# Fitting a nanobody to a DUF1540 protein

A tyrosine, set beside a proline in a surface loop, is the landmark of this site on a DUF1540 domain-containing protein from Lachnospiraceae. It offers a binder both a ring to pack against and a hydroxyl for hydrogen bonding.

Target sequence: MATLSCDAKNCMHNDAPYCCISHICVGGTKAMTEAETCCDNFKEKGSMAMNSACGQSRPNPMVDIECKACHCVYNENYHCRAEAVNICGPSASVCDETRCATFQAK

Starting nanobody: QVQLQESGGGLVQPGGSLRLSCAASGSTSGINAMGWYRQAPGKQREPVAISLRNGSTFYAEPVKGRFTISRDNAQNKVYLQMNSLKPEDTAVYYCWLQTESDLRLSWGQGTQVTVSS

The two are predicted to dock like this:
């Protein structure tokens, strides 16, 4: 569990600065920089936005973070050990335009 | 700059209670959340309890039903009432906050809580 903050306001799961889903996966299996990571759960807002995981629930800053970026110092067996994680993508319209700003190469 | 000051830590027997306090000062406008982390010996710092601006509270599973977070918004203080304490609750407890303008967490210096007979 870590505190997750995210500025990807165009994501259907975003209720700035917190995320409405309780589990995310950071992608970027071969990432050596934060720019090569992404939030796999990013989904652009659209006609389905009100069917998001937020429903009647509130955003919860405590999120379980799976991570495919195995070169990150915080990655342990595909799980993030960082205390706090920041996902950045204020202009994102696809997941590749998001990134884990907490990423740090080994 | 925001400054955080914890108090209320100490030594307590198993089954006992403590109340932690944290006061925020400095640039405290726009606080989205305040809360507590803890770091037990040999472990990573982990979230314990979070209080959002809208009054919502969240707890880590090991402390649910035993710990209660509360806030005094007029004084920018956050409290952690810890009941039914166990030896595994022994840790340094850190107050933290997050503002609208900076997604990074601001931290206090920590207060030691020791649960031992």
């Amino acid at each position: 569990m870590a505190t997750l903050s995210c500025d990807a306001k165009n994501c259907m799961h975003n209720d700035a600065p917190y995320c409405c889903i309780s589990h995310i996966c950071v992608g970027g299996t071969k990432a050596m920089t934060e720019a090569e990571t992404c939030c796999d759960n990013f989904k652009e807002k659209g006609s389905m936005a009100m069917n998001s995981a937020c429903g009647q629930s509130r955003p919860n800053p405590m999120v379980d973070i799976e991570c495919k970026a195995c070169h990150c110092v915080y990655n342990e067996n595909y799980h993030c050990r960082a205390e706090a994680v920041n996902i950045c993508g204020p202009s994102a319209s696809v997941c590749d335009e998001t990134r884990c700003a907490t990423f740090q190469a080994k | 700059q925001v400054q955080l000051q914890e108090s209320g830590g100490g030594l307590v027997q198993p089954g006992g209670s403590l109340r932690l306090s944290c006061a925020a000062s400095g640039s405290t406008s726009g606080i989205n959340a305040m809360g507590w982390y803890r770091q037990a010996p040999g472990k990573q710092r982990e979230p314990v309890a979070i209080s959002l601006r809208n009054g919502s509270t969240f707890y880590a599973e090991p402390v649910k039903g035993r710990f209660t977070i509360s806030r005094d918004n007029a004084q920018n203080k956050v409290y952690l009432q810890m009941n039914s304490l166990k030896p595994e609750d022994t840790a340094v407890y850190y107050c933290w906050l997050q503002t609208e303008s900076d997604l990074r967490l601001s931290w206090g210096q920590g207060t030691q809580v020791t649960v031992s007979s």

Every structure and shift in binding described here is predicted, not measured. Numbering runs sequentially along each chain, without an antibody scheme.

At the start, binder Asn32, Leu52 and Gln98 meet that tyrosine, target Tyr18. The binder's CDR2 lies along the target loop from Arg58 to Pro61, CDR3 reaches the strand carrying target Thr3 and Ser5, and framework Tyr37 and Arg45 engage target Glu83. All changes are in the binder, and each mutant is compared with the parent, the best design so far.

## Around target Tyr18 and Ser5

The complex with Asn32Ile + Tyr59Gln + Leu103Gln is predicted to be looser than the parent's. The mutant cannot be placed reliably, so its contacts are unknown. Leu103 lay against target Ser5, and polar glutamine may fill that spot poorly, though either other change could be responsible.

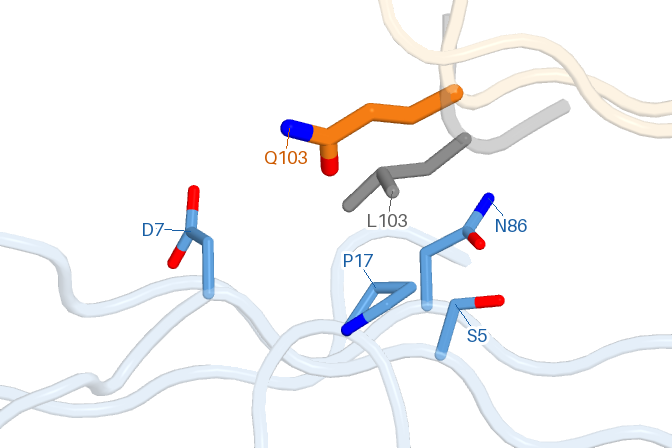
Leu103Gln overlaid on the parent's pose, with the old side chain gray, the new one orange, and target Ser5, Asp7, Pro17 and Asn86 blue. In every panel, a dashed line is a polar contact in that particular model; the discussion ignores those that don't recur across predictions.

Predicted affinity after Ser56Arg + Leu103Phe + Leu105Pro is reduced, and the binding geometry is uncertain. Ser56 hydrogen-bonded to target Arg58, which another arginine might repel. Proline may also distort the backbone where Leu105 covered target Thr3 and Ala84.

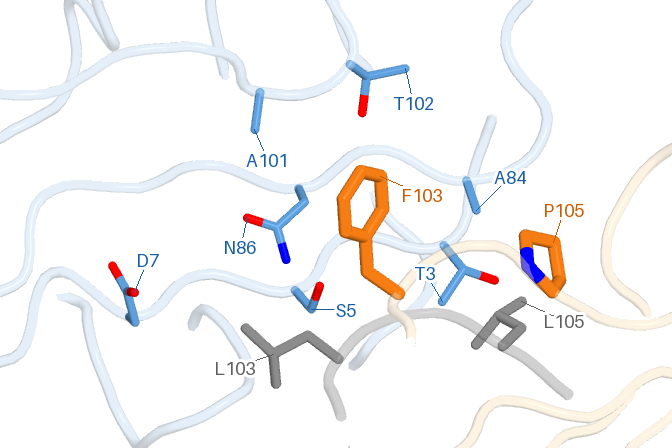
Leu103Phe + Leu105Pro near target Thr3, Ser5, Ala84 and Asn86.

If Asn32Leu + Leu52Ile is tested, it is expected to come out ahead of the parent. Binder position 32 shifts from target Tyr18 to Pro17, whose nonpolar ring plausibly suits leucine. Ile52 keeps the contacts with target Tyr18 and Pro61. Neither change is isolated, and both pass into the new parent.

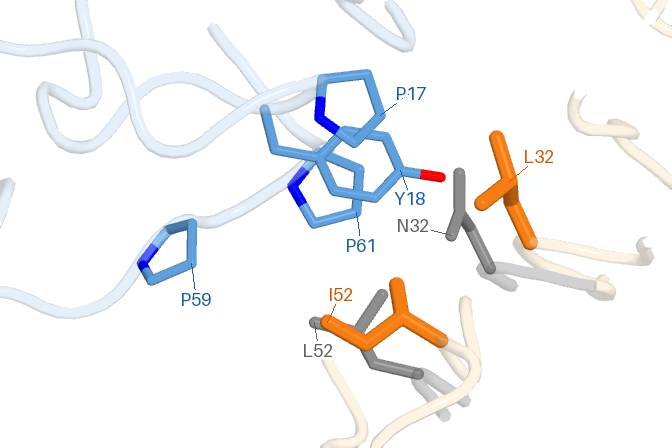
Asn32Leu + Leu52Ile with target Pro17, Tyr18, Pro59 and Pro61.

With Ile52Thr + Phe58Ile + Tyr59Val installed, the nanobody is predicted to be a far inferior binder. No dependable structure emerges. Threonine brings polarity between target Tyr18 and Pro61, and the Phe58 ring that spanned target Arg58 to Pro61 is gone; either could hurt.

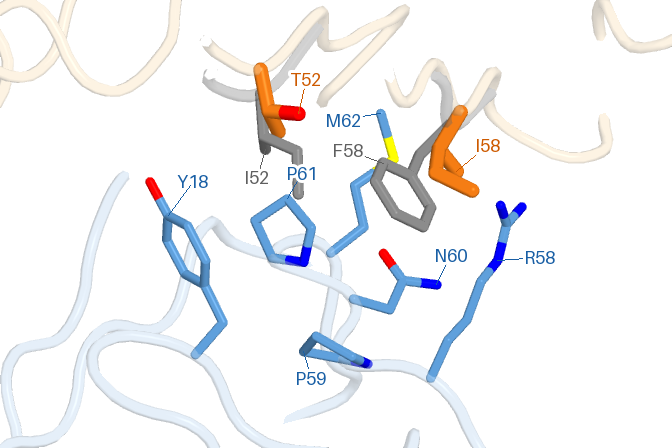
Ile52Thr + Phe58Ile overlaid on the parent's pose, beside target Tyr18 and Arg58 to Met62.

Ser56Trp + Leu103Phe gives a tighter modelled complex than the parent. Ser56 only grazed target Arg58, whereas tryptophan rests against Arg58 and Pro59. Leu103 skimmed target Ser5 and Asn86, while phenylalanine presses on both and reaches Asp7 and Pro17. Broad rings seem to fill space that smaller side chains left open. Elsewhere, binder Tyr37 and Trp96 settle against target Thr3, although Tyr37 loses its hydrogen bond to that residue's backbone. Both changes are kept.

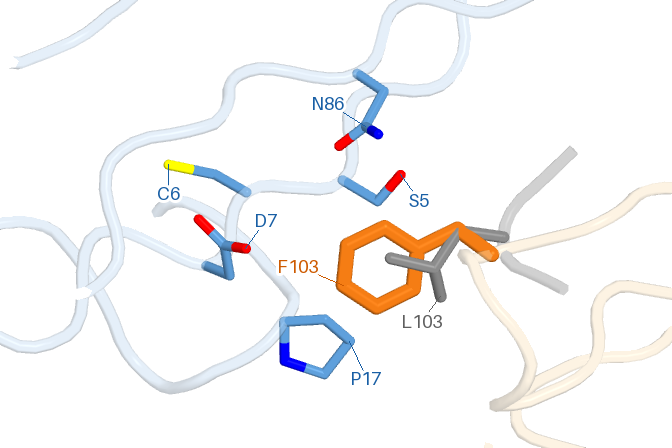
Leu103Phe with target Ser5, Asp7, Pro17 and Asn86.

## Along the target's Arg58 loop

Computed affinity after Thr57Ile + Tyr59Leu is sharply reduced, with no trustworthy placement. Thr57 bonded to target Arg58 through its backbone, and Tyr59 only brushed target Met62. These contacts hardly explain so large a loss; perhaps the side chains help shape CDR2.

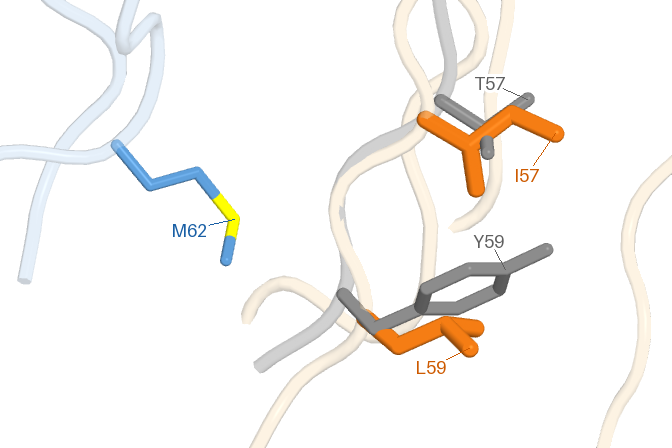
Thr57Ile + Tyr59Leu near target Met62.

In a test, Phe58Ser + Tyr59Leu is expected to finish far behind the parent. Serine gives up the ring lying along target Arg58 to Pro61, but what replaces that packing is unresolved. Tyr59Leu, shared with the previous mutant, is also suspect.

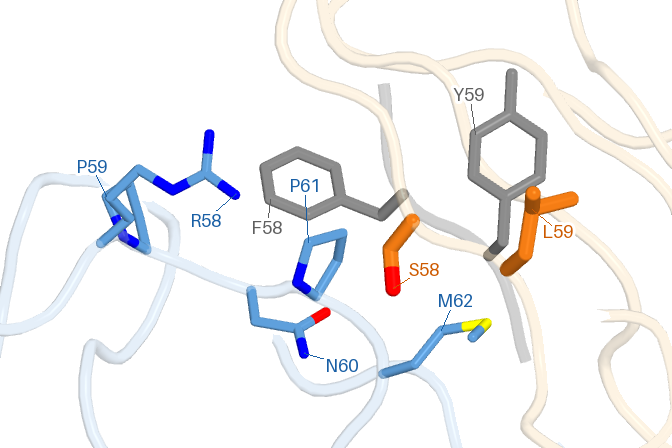
Phe58Ser + Tyr59Leu beside target Arg58 to Met62.

Trp56Tyr + Phe58Ala + Phe103Leu makes a much poorer binder in the prediction. Its orientation is unclear, but each change shrinks a side chain, probably thinning the packing both on the target's Arg58 loop and around its Ser5.

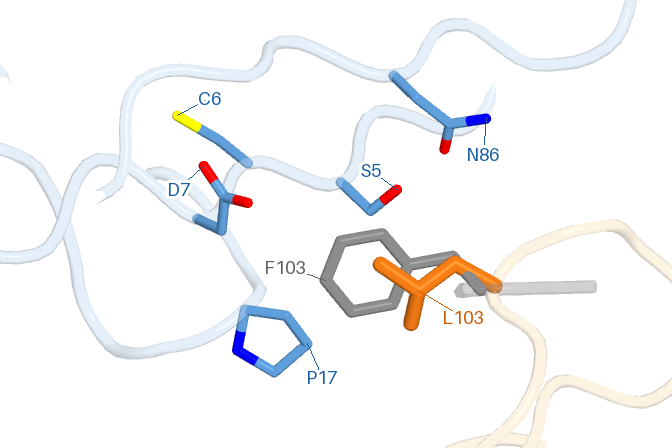
Phe103Leu with target Ser5, Asp7, Pro17 and Asn86.

The complex bearing Thr57Ile + Phe58Ser is predicted to be far looser. Ser58 trades broad packing for a hydrogen bond to target Asn60, and Ile57 loses the backbone bond to target Arg58. Binder Ile52 gains target Pro59, but Tyr37 and Phe103 stop packing against target Glu83 and Asn86, respectively. The disturbance thus appears to spread beyond CDR2.

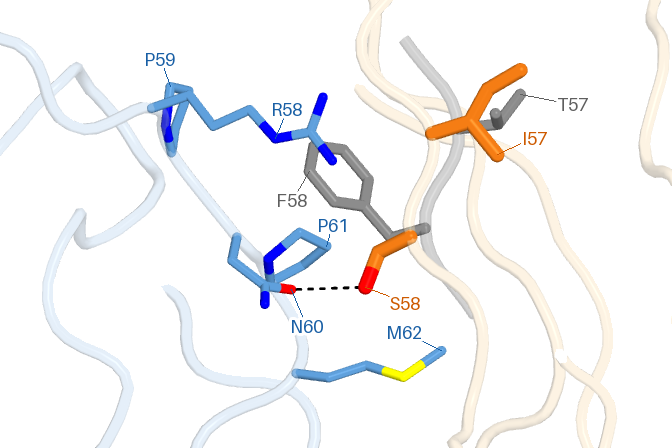
Thr57Ile + Phe58Ser beside target Arg58 to Met62.

Modelled affinity after Leu32Arg + Phe58Val drops steeply, and the new contacts cannot be assigned. Arginine puts a charge where leucine met target Pro17, while valine may be too short to cover the target loop as phenylalanine did.

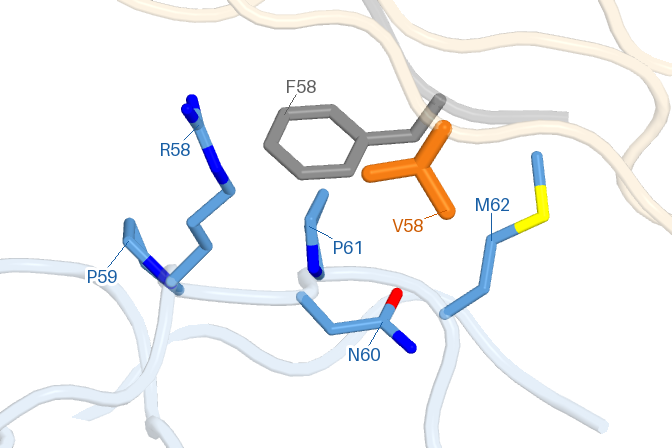
Phe58Val beside target Arg58 to Met62.

## Between target Pro61 and the strands

If Ile50Thr + Ile52Pro is tested, it is expected to trail the parent by a wide margin. The two isoleucines shared target Pro61, with Ile50 also touching target Met62 and Ile52 target Tyr18. Without a credible structure, the likely reading is that threonine weakens this hydrophobic cluster and proline strains its backbone.

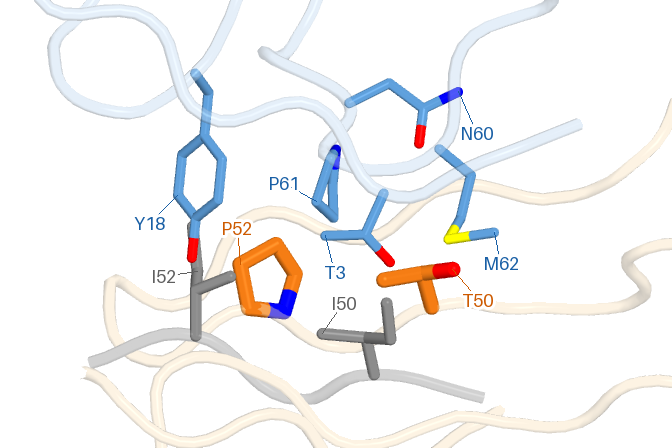
Ile50Thr + Ile52Pro with target Tyr18, Pro61 and Met62.

With Ile52Val + Trp96Leu installed, the binder is predicted to be much weaker and finds no definite position. Valine trims a carbon from the contact with target Tyr18 and Pro61, and leucine removes the ring against target Thr3. Staying hydrophobic may not be enough when size and shape change.

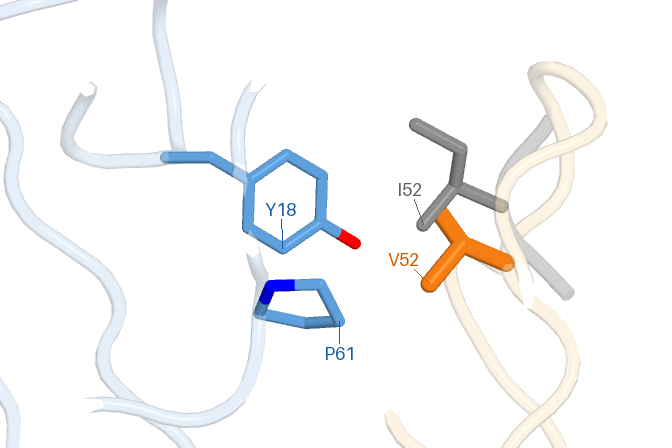
Ile52Val with target Tyr18 and Pro61.

Ala33Ile + Phe58Ala + Phe103Gln yields a far looser computed complex of uncertain arrangement. The rings facing the target's Arg58 loop and Ser5 patch both disappear, and isoleucine may crowd target Tyr18, which Ala33 only just reached.

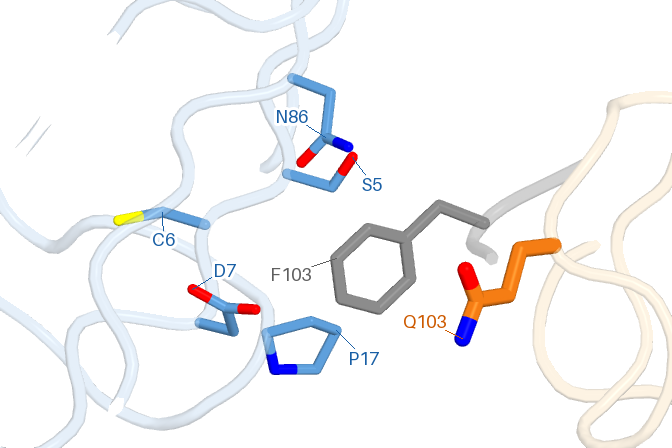
Phe103Gln overlaid on the parent's pose, with target Ser5, Asp7, Pro17 and Asn86.

Expected affinity after Thr57Met + Leu105Asp is greatly reduced, with no reliable geometry to inspect. Leu105 lightly touched target Ala84, a nonpolar neighbour that offers a charged aspartate little. Methionine might also unsettle the backbone bond to target Arg58.

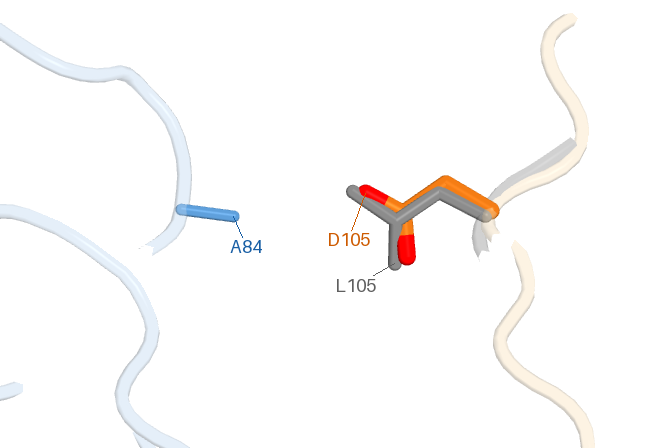
Leu105Asp overlaid on the parent's pose, near target Ala84.

## Polar partners: target Asn60 and Asp15

Put to the test, Asn54Leu + Phe58Ser + Trp96Phe is expected to beat the parent. In place of the ring's broad packing, Ser58 hydrogen-bonds to target Asn60 and sits against Met62. Phe96 touches target Thr3 more lightly than tryptophan did, and position 54 has no lasting contact before or after.

Elsewhere, binder Leu32 adds target Tyr18, Ile52 adds target Pro59, and Tyr37 exchanges packing on target Thr3 for its earlier backbone bond. Binder Gln98 loses its bond to target Ser5, and Phe103 leaves target Asp7.

Phe58Ser fared badly alongside changes at 57 or 59, so serine may need those neighbours intact, or the other two changes may supply the gain. The contacts do not settle this. All three enter the parent.

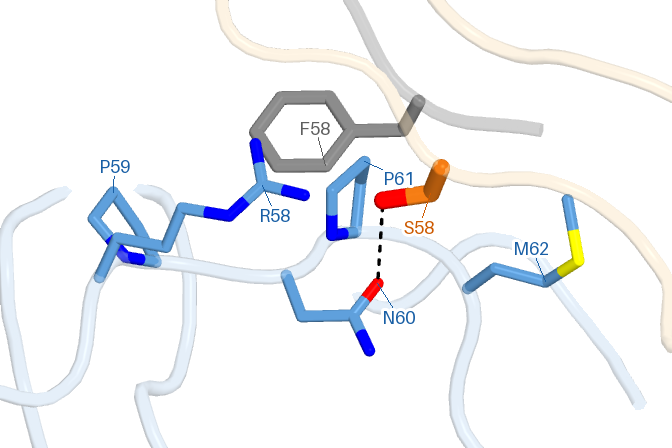
Phe58Ser beside target Arg58 to Met62.

Carrying Ser58Asn + Tyr59Gly + Phe96Leu, the nanobody is predicted to bind far worse, and its placement is doubtful. Asparagine may not reproduce serine's bond to target Asn60, glycine may slacken CDR2, and leucine again removes the ring near target Thr3.

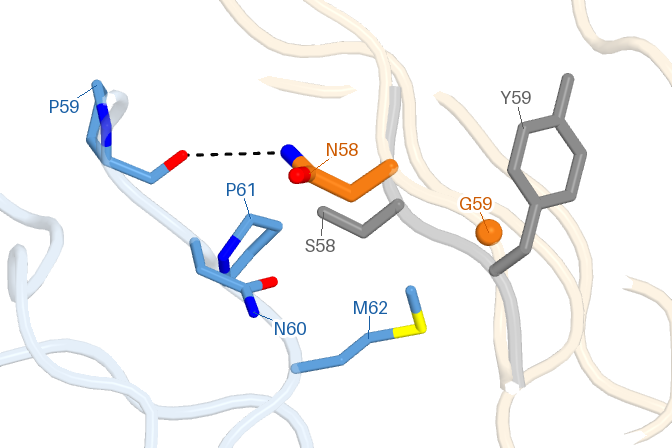
Ser58Asn + Tyr59Gly beside target Pro59 to Met62.

The complex with Leu32Tyr + Arg53Trp + Gln98Ile is modelled as much looser, without a clear binding mode. The replacements cannot form Arg53's salt bridge to target Asp15 or a glutamine-like hydrogen bond to target Tyr18. Tyrosine may also be too bulky for Leu32's place against target Pro17 and Tyr18.

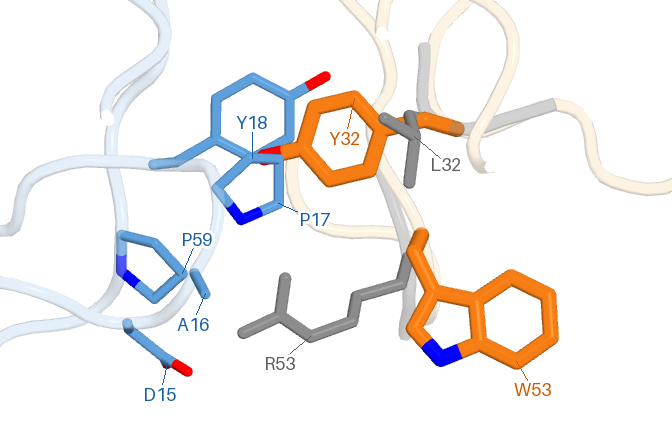
Leu32Tyr + Arg53Trp overlaid on the parent's pose, with target Asp15, Pro17, Tyr18 and Pro59.

## The whole interface

The best design carries Asn32Leu + Leu52Ile + Asn54Leu + Ser56Trp + Phe58Ser + Trp96Phe + Leu103Phe. It is predicted to bind far better than the starting nanobody, through a confidently modelled interface.

Final sequence: QVQLQESGGGLVQPGGSLRLSCAASGSTSGILAMGWYRQAPGKQREPVAISIRLGWTSYAEPVKGRFTISRDNAQNKVYLQMNSLKPEDTAVYYCFLQTESDFRLSWGQGTQVTVSS

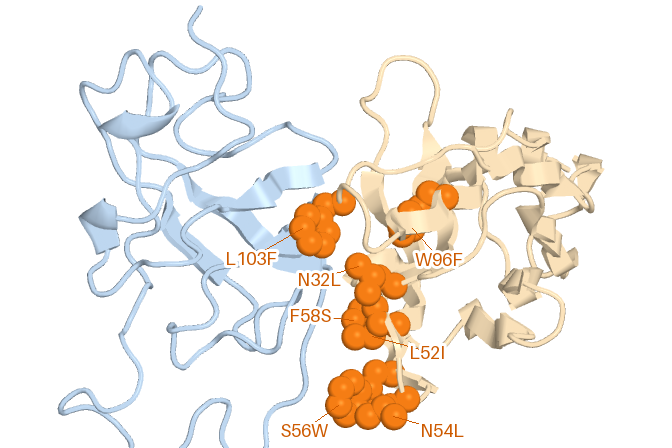
The final complex, with the target pale blue, the binder pale orange and the changed side chains as orange spheres.

The predictions favor aliphatic side chains at binder positions 32, 50 and 52, covering target Pro17, Tyr18, Pro59, Pro61 and Met62. They favor aromatic rings on either side: Trp56 against target Arg58 and Pro59, and Phe103 against target Ser5 and Pro17. Position 58 accepts phenylalanine or, in suitable company, a serine bonded to target Asn60.

The favored design also retains its polar anchors. Binder Tyr37 bonds to target Thr3 and Glu83, Gln44 to target Arg81, Arg45 to target Glu83, Arg53 to target Asp15, and Gln98 to target Tyr18.

The predictions discourage replacing binder Thr57 or Tyr59, putting leucine at 96, making 50, 52 or 103 polar, adding charge at 32, 56 or 105, and placing proline at 52 or 105. Every mutant combines changes, so each of these preferences is an inference from the combinations.